The target was a ThuA-like domain-containing protein from Planctomycetia.

Target sequence: MDAPFGTNWTTHTRTGQMQRTPFWMLLLVISWSMAVASHAAEKRLLLLGQGPDGHPRLTHEYRAGVRVVARCLQSHPDVKLRVVSADGSWPEGPDLIRQADAVVLFLSEGAKWLQQDARRFQAFAQLAQRRGGLVVLHWGMGTRPANYIDRFLQLFGACHGGQDRKYQVVQRVARIAPPAHPVTSGIKDFDIRDEFYYRLKRVRSASPPTPLLTVPIDGRREMVAWAWQRPDGGRSFGFSGLHFHENWARVEYRRLVVQGVLWTLQLPIPADGLAVGITPEDLRLKRP

Starting binder sequence: MDLSDLDLEDGDTYEFYQKAHDPDDNTLYVAYLVRRPDGSIYYDTLEYNVSTGERRKVRMRYRH

Here is the predicted structure of the unmutated complex.
């Protein structure tokens, strides 16, 4: 080797320190790592309902519905809830969405609503870009005008929109779609009567939405709930039932939705399903 | 509450829609989707207040 007199042999200044880690420093590193794990980040969940939108009473009960979700999660140690009725212009909306780790959309024509305020749409897009959770229930995935479908698909994975949209009240056995998914933990096939949106428009993606729940409608087995690992690294969940408010009394429904929320927050789901007990008062339309 | 409380006209068709109880005001609901010959659609709801005995019918236009 031709070592010219570049005698900055600084190699002697740094090489000796790595091999003398004292035992108490190793214990401190282990202890610090355990303390960090015990402070796992608290997740902020924004639950968006709305006032009445012209549907019959005890259907499309957006405020009462999101309160049921809140009741199921209010004691969860890793979730901080905010329940909001997103009525009118809702000028505080973009700021609230910006602060959230996930948003639940249970409101009127949500695909259209999302895009009628550019700041609101941008806040949802930014939530997705930072790997935030996006949850949509019933008419929250909807738009009568078809021009609001495509941008909604990029966030949520599926949409109930346009003049050709399909929906029907049926009483059927809802089937858990194979293969097993964490969101359906502790849920078996069940008989249910609801209005399901079906033949949903779906995002074109190399990693498409995964069906979670199917219902036979019009001679075909139709996807009515899905989980989507988005290309941005975040997660979306949707469920097209929940037309009838009384269906929140079903453990299968509460488990599906609440575990869908937890999955989009990247929080663990118990293998036997989350306890989602409620009281009859939790189903009331009005809060004192 | 029964179908005779509905104001069905010639050519109307109907299907059962909902039976529910609202505990907030102790009201029972029986609702039907009614389709008129001209293609218009209504929710016709028969309401019974268990506490007062009051009965009424409420018609809403179908908007979905």
């Amino acid at each position: 080797m031709d070592a010219p007199f570049g005698t900055n042999w600084t190699t002697h200044t740094r090489t000796g320190q790595m091999q003398r880690t004292p035992f108490w420093m190793l214990l401190l590193v282990i202890s610090w790592s355990m303390a960090v794990a015990s402070h796992a980040a608290e997740k902020r969940l924004l639950l968006l309902g709305q006032g009445p939108d012209g549907h019959p009473r005890l259907t499309h009960e957006y405020r009462a519905g999101v309160r049921v979700v809140a009741r199921c999660l209010q004691s969860h140690p890793d979730v901080k809830l905010r329940v909001v009725s997103a009525d009118g212009s809702w000028p505080e909306g973009p700021d609230l969405i910006r602060q959230a780790d996930a948003v639940v959309l249970f409101l009127s024509e949500g695909a259209k609503w999302l895009q009628q305020d550019a700041r609101r749409f941008q806040a949802f897009a930014q939530l997705a870009q930072r790997r935030g959770g996006l949850v949509v229930l019933h008419w929250g995935m909807g738009t009568r005008p078809a021009n609001y479908i495509d941008r909604f698909l990029q966030l949520f994975g599926a949409c109930h929109g346009g003049q050709d949209r399909k929906y029907q009240v049926v009483q059927r056995v809802a089937r858990i779609a194979p293969p097993a998914h964490p969101v359906t933990s502790g849920i078996k096939d069940f008989d249910i009567r609801d209005e399901f949106y079906y033949r949903l428009k779906r995002v074109r993606s190399a990693s498409p939405p995964t069906p979670l729940l199917t219902v036979p409608i019009d001679g075909r087995r139709e996807m009515v709930a899905w989980a989507w690992q988005r290309p941005d690294g975040g997660r979306s969940f949707g469920f097209s039932g929940l037309h009838f408010h009384e269906n929140w009394a079903r453990v299968e429904y509460r488990r599906l939705v609440v575990q869908g929320v937890l999955w989009t927050l990247q929080l663990p789901i118990p293998a036997d399903g989350l306890a989602v007990g409620i009281t009859p008062e939790d189903l009331r339309l009005k809060r004192p | 509450m029964d179908l005779s409380d509905l104001d069905l006209e010639d050519g109307d068709t109907y299907e059962f829609y909902q039976k529910a109880h609202d505990p907030d005001d102790n009201t029972l609901y029986v609702a039907y989707l009614v389709r008129r010959p001209d293609g218009s659609i209504y929710y016709d709801t028969l309401e019974y207040n268990v506490s007062t005995g009051e009965r009424r019918k409420v018609r809403m236009r179908y908007r979905h």

All structures and substitution effects described here were computed, not measured in the lab.

Y17K+D22S, both in the binder's first strand, was predicted to bind more weakly than the starting sequence. Neither version had a reliable placement on the target, so contacts could not explain the difference.

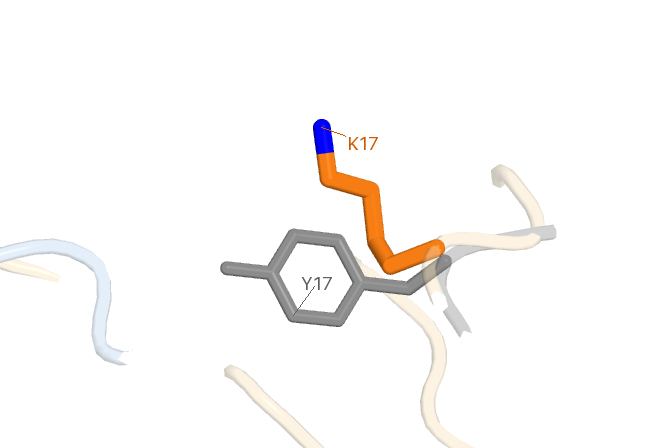
Y17K, with the old binder laid onto the new pose, the old side chain gray and the new orange; target residues, blue elsewhere, are too distant to appear. These views use one predicted model apiece and draw its polar contacts as dashes; the text goes by what most predictions agree on, which may be fewer bonds.

D24E+M60S lengthened a loop acid and shortened a fourth-strand side chain, and was also predicted to bind more weakly. The binding mode remained undefined.

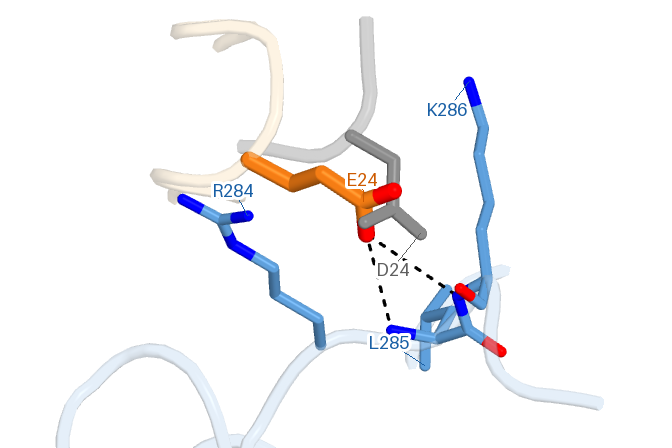
D24E beside target Arg284, Leu285 and Lys286.

With D24N+R63N, predicted binding again weakened. Neutralizing these loop charges produced no dependable complex to interpret.

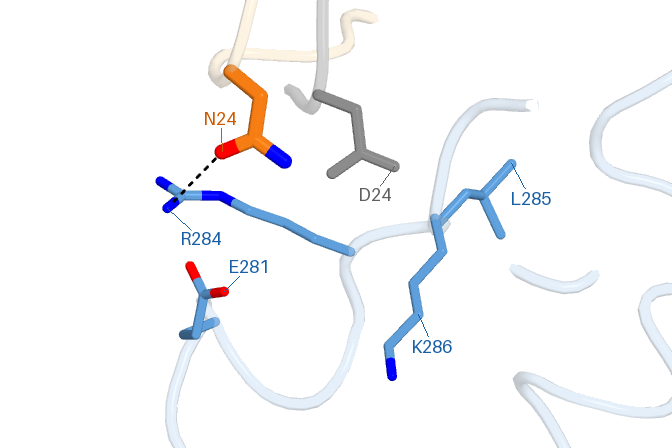
D24N near target Glu281, Arg284, Leu285 and Lys286.

R61P+R63D+H64N was predicted to bind much more tightly and became the parent sequence. The binder's tail now had a defined seat. Its Asp63 formed salt bridges with target Arg144 and Arg165, which might have repelled the original arginine. Its Asn64 hydrogen-bonded to target His55 and Glu195, and through its backbone to His160, Arg165 and Tyr167. Binder Pro61 made no lasting contact, though no substitution could be credited alone.

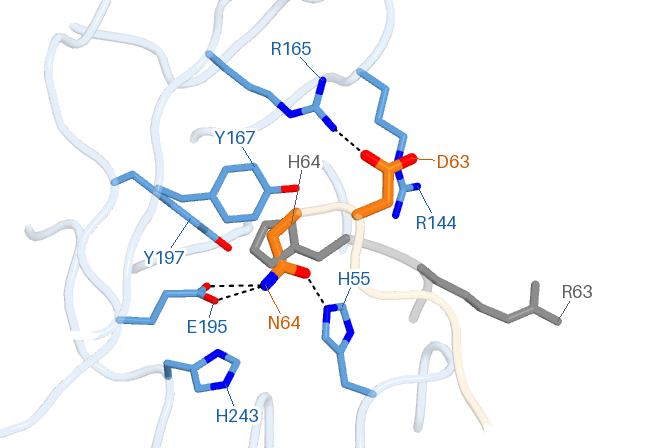
H64N and R63D among target His55, Arg144, Arg165, Tyr167 and Glu195.

D24I+D25G+N64F was predicted to bind far more weakly than this parent, and its placement became uncertain. Binder Asp24 had paired with target Arg284 and hydrogen-bonded to the backbone of Leu285 and Lys286, while binder Asp25 had no consistent partner. Hydrophobic side chains at 24 and 64 could not reproduce the polar bonds, a likely cause of the loss.

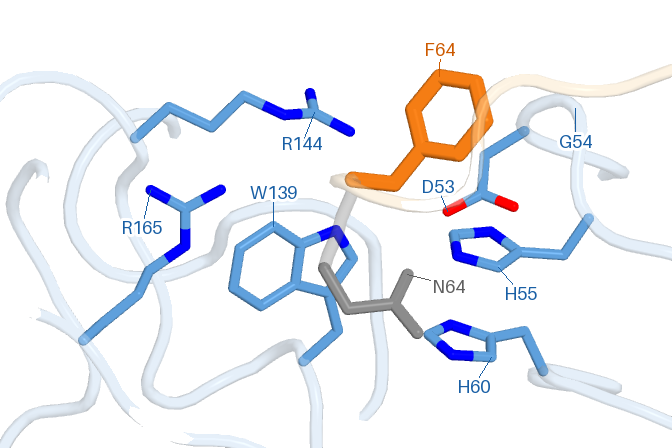
N64F laid onto the earlier pose, near target His55, Trp139, Arg144 and Arg165.

For Y62P+N64R, the prediction was much weaker binding, with no credible docked arrangement. Binder Tyr62 had rested against target Tyr167 and hydrogen-bonded to Glu195. Proline offered neither an aromatic ring nor a donor, and arginine at 64 may have been too long for asparagine's site.

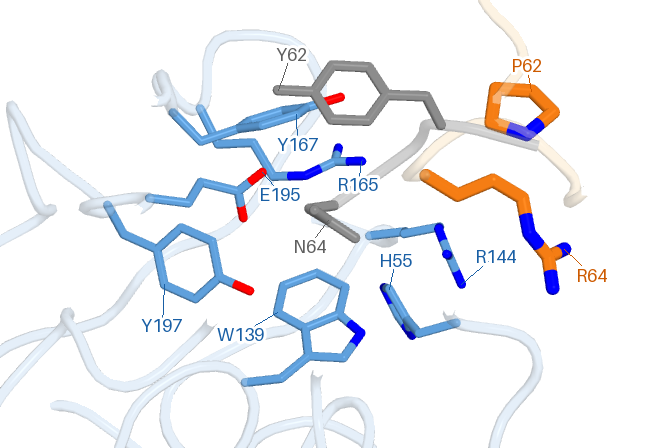
N64R and Y62P laid onto the earlier pose, with target Arg165, Tyr167 and Glu195.

H21Y+N64R was likewise predicted to bind much more weakly. Binder Arg64 only grazed target Tyr167, leaving the asparagine's hydrogen bonds unmade. Binder position 21 lost a faint contact with target Leu58, and binder Tyr43 came away from target His55.

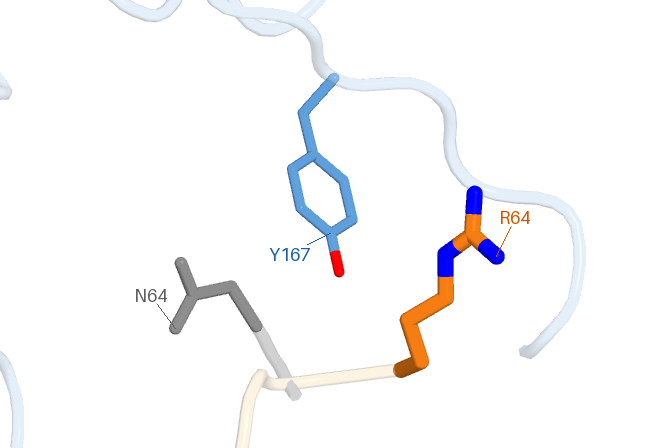
N64R beside target Tyr167, with the old binder laid onto the new pose.

H21Y+Y43I was predicted to bind more tightly and was carried forward. Binder Tyr21, like the histidine, only brushed target Leu58. In the third strand, binder Ile43 kept the tyrosine's contact with target Pro56 but not with His55. Elsewhere, binder Phe16 and Asp22 gained packing against target Arg193 and Leu285, respectively, while Asn64 lost it against target Tyr197. The smaller isoleucine may have let the binder settle differently. Tolerance of H21Y here also pointed to N64R as the previous design's problem.

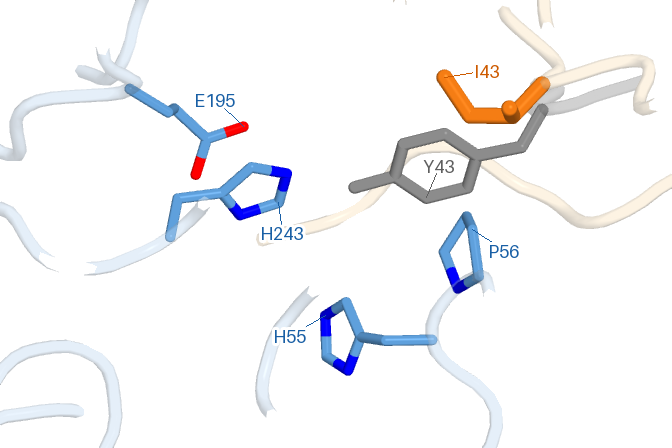
Y43I with target His55, Pro56, Glu195 and His243.

A20V+I43Y+D63R gave far weaker predicted binding and no trustworthy pose. It enlarged binder Ala20, which had sat against target Leu58, and restored the bulkier Tyr43. It also put a positive charge where Asp63 had engaged target Arg144 and Arg165, making repulsion a plausible contributor.

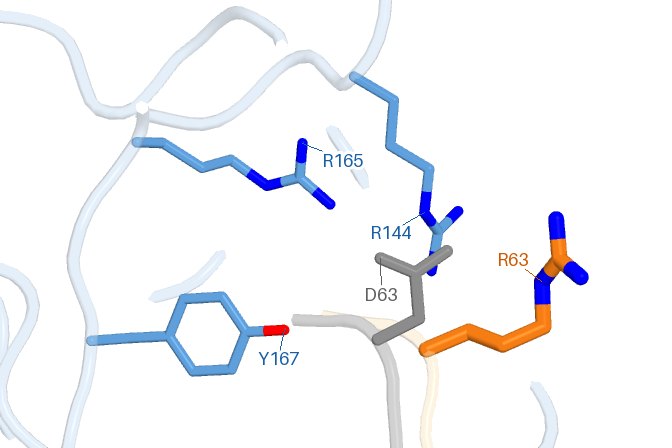
D63R near target Arg144, Arg165 and Tyr167.

The D24S+Y29Q design was predicted to bind more weakly. Serine lost the aspartate's hold on target Arg284, Leu285 and Lys286. Binder Gln29, in the second strand, kept the tyrosine's packing against target Arg57 and bonded to its backbone. Binder Gln18, Thr27 and Glu47 also gained contacts with that arginine, apparently too little to offset the losses.

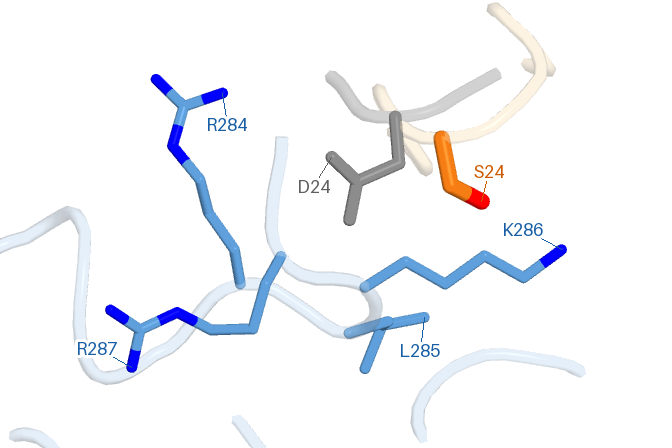
D24S beside target Arg284, Leu285, Lys286 and Arg287.

A20V+Y62V+D63S was predicted to bind more weakly, and in a different pose. Binder position 20 shifted from target Leu58 to Arg57. The tail left its former partners, with Val62 meeting target Leu283 and Ser63 reaching target Ala249, Val251 and Arg254. The aromatic and acidic pair had probably helped fix the binder's orientation.

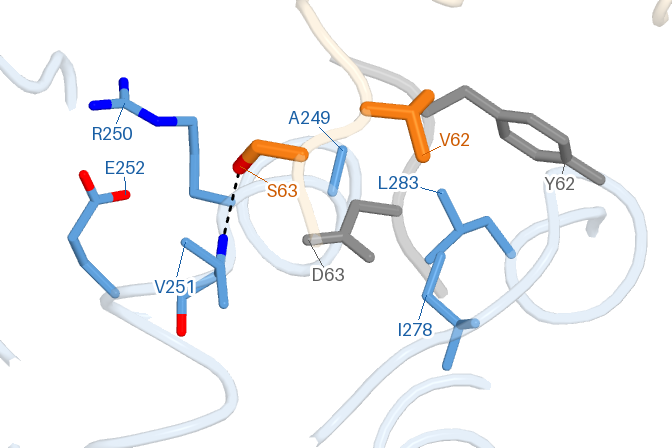
D63S and Y62V near target Ala249, Val251 and Leu283, with the old binder laid onto the new pose.

Under A20T+D24E+Y29F, predicted binding weakened sharply. Binder Thr20 still met target Leu58, but Glu24 only skimmed target Arg284 and Lys286, and Phe29 scarcely reached target Arg57. Keeping the negative charge at 24 did not preserve its bonds, suggesting that aspartate's shorter reach mattered.

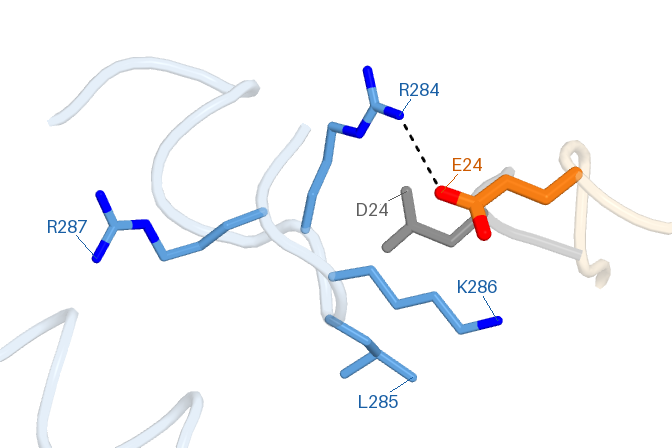
D24E alongside target Arg284, Leu285, Lys286 and Arg287.

F16Y+Y17R+Y29Q was predicted to bind much more weakly and could not be placed reliably. Binder Phe16 and Tyr29 had lain against target Arg193 and Arg57, respectively, while Tyr17 had contacted target Val169 and His243. Arginine at 17 removed that ring and added positive charge near target Arg193, either of which might have hurt.

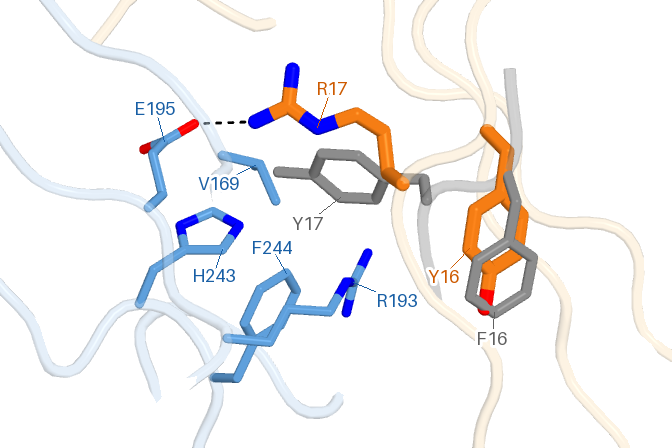
Y17R and F16Y with target Val169, Arg193, Glu195 and His243.

With Q18W+D22Y+D24Y, the binder was predicted to bind far more weakly. All the new rings found target surface to lean on. However, binder Gln18's hydrogen bond to the target Leu58 backbone vanished, as did the salt bridges from Asp22 to target Arg57 and from Asp24 to target Arg284. Bulk seemed a poor exchange for polar pairing.

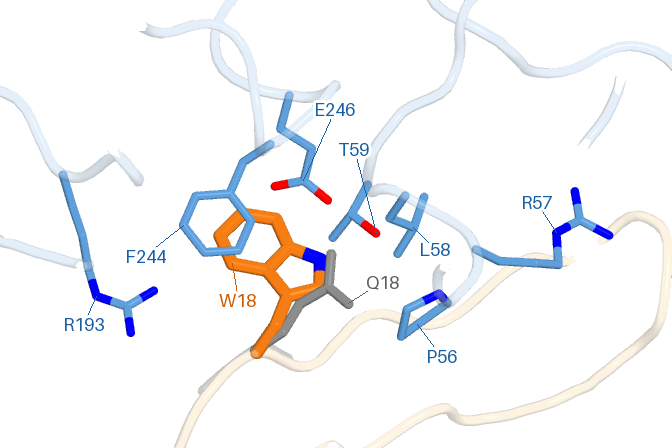
Q18W among target Arg57, Leu58, Arg193 and Phe244.

M60Q+Y62W was predicted to bind more tightly, and both substitutions joined the parent sequence. Binder Met60 had packed against target His55 and Pro56; glutamine kept the Pro56 contact and added a hydrogen bond to the target Gly54 backbone. Binder Trp62 retained tyrosine's interactions with target Tyr167 and Glu195 and gained a backbone hydrogen bond to Tyr167. Binder Tyr17 also bonded to Glu195. Together, the changes appeared to add polar bonds while preserving most of the packing.

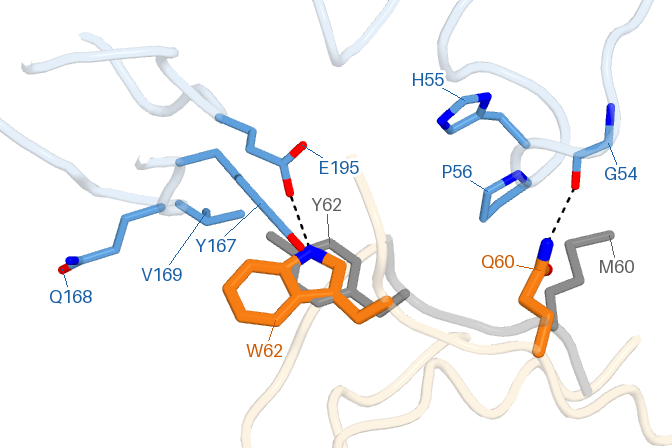
Y62W and M60Q with target Gly54, Pro56, Tyr167 and Glu195.

A20I+D22N led to much weaker predicted binding. Binder Ile20 touched target Arg57 as well as Leu58, while neutral Asn22 could only rest against Arg57 without a salt bridge. Binder Gln18 lost its bond to target Leu58, and Asp24 its bridge to target Arg284, hinting that the whole segment had shifted.

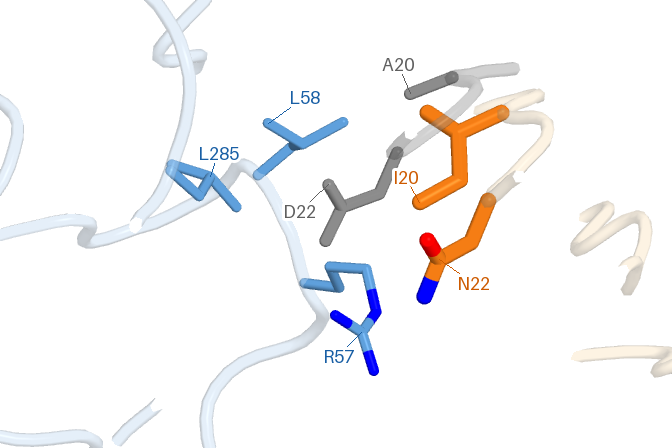
D22N and A20I beside target Arg57, Leu58 and Leu285.

F16W+A20Q+D24L was predicted to bind far more weakly, leaving no well-defined complex. It enlarged the binder residues facing target Arg193 and Leu58 and removed the acid paired with target Arg284. Crowding and lost charge pairing were both possible causes.

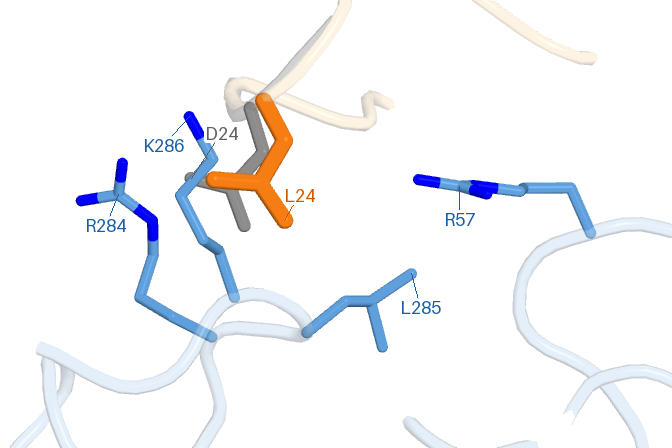
D24L laid onto the earlier pose, near target Arg57, Arg284, Leu285 and Lys286.

The best design overall carried H21Y+Y43I+M60Q+R61P+Y62W+R63D+H64N. It had a confidently modelled interface and was predicted to bind much more tightly than the start.

Final binder sequence: MDLSDLDLEDGDTYEFYQKAYDPDDNTLYVAYLVRRPDGSIYIDTLEYNVSTGERRKVRQPWDN

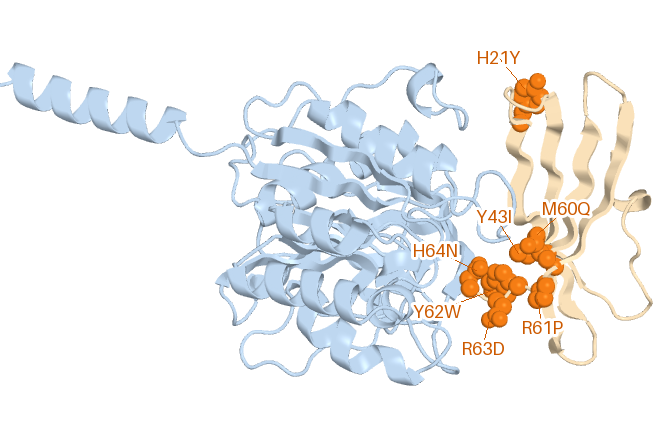
The final complex, with the target pale blue, the binder pale orange and side chains that differ from the start as orange spheres.

For this target, the predictions favored a binder tail with a hydrogen-bonding aromatic at 62 against target Tyr167 and Glu195, aspartate at 63 for target Arg144 and Arg165, and asparagine at 64 for target His55 and Glu195. Binder Gln60 and Ile43 suited the target loop around Pro56.

Along the binder's first strand and the following loop, they favored aromatics at 16 and 17 near target Arg193 and Val169, glutamine at 18 for the target backbone, and small Ala20 against target Leu58. Aspartates at 22 and 24 matched target Arg57 and Arg284, with binder Tyr29 also lying against Arg57.

Designs that replaced the aspartates at 22, 24 or 63, or enlarged Ala20 or Asn64, were consistently predicted to bind more weakly. Each of those changes came alongside others, but they were the clearest ones to avoid.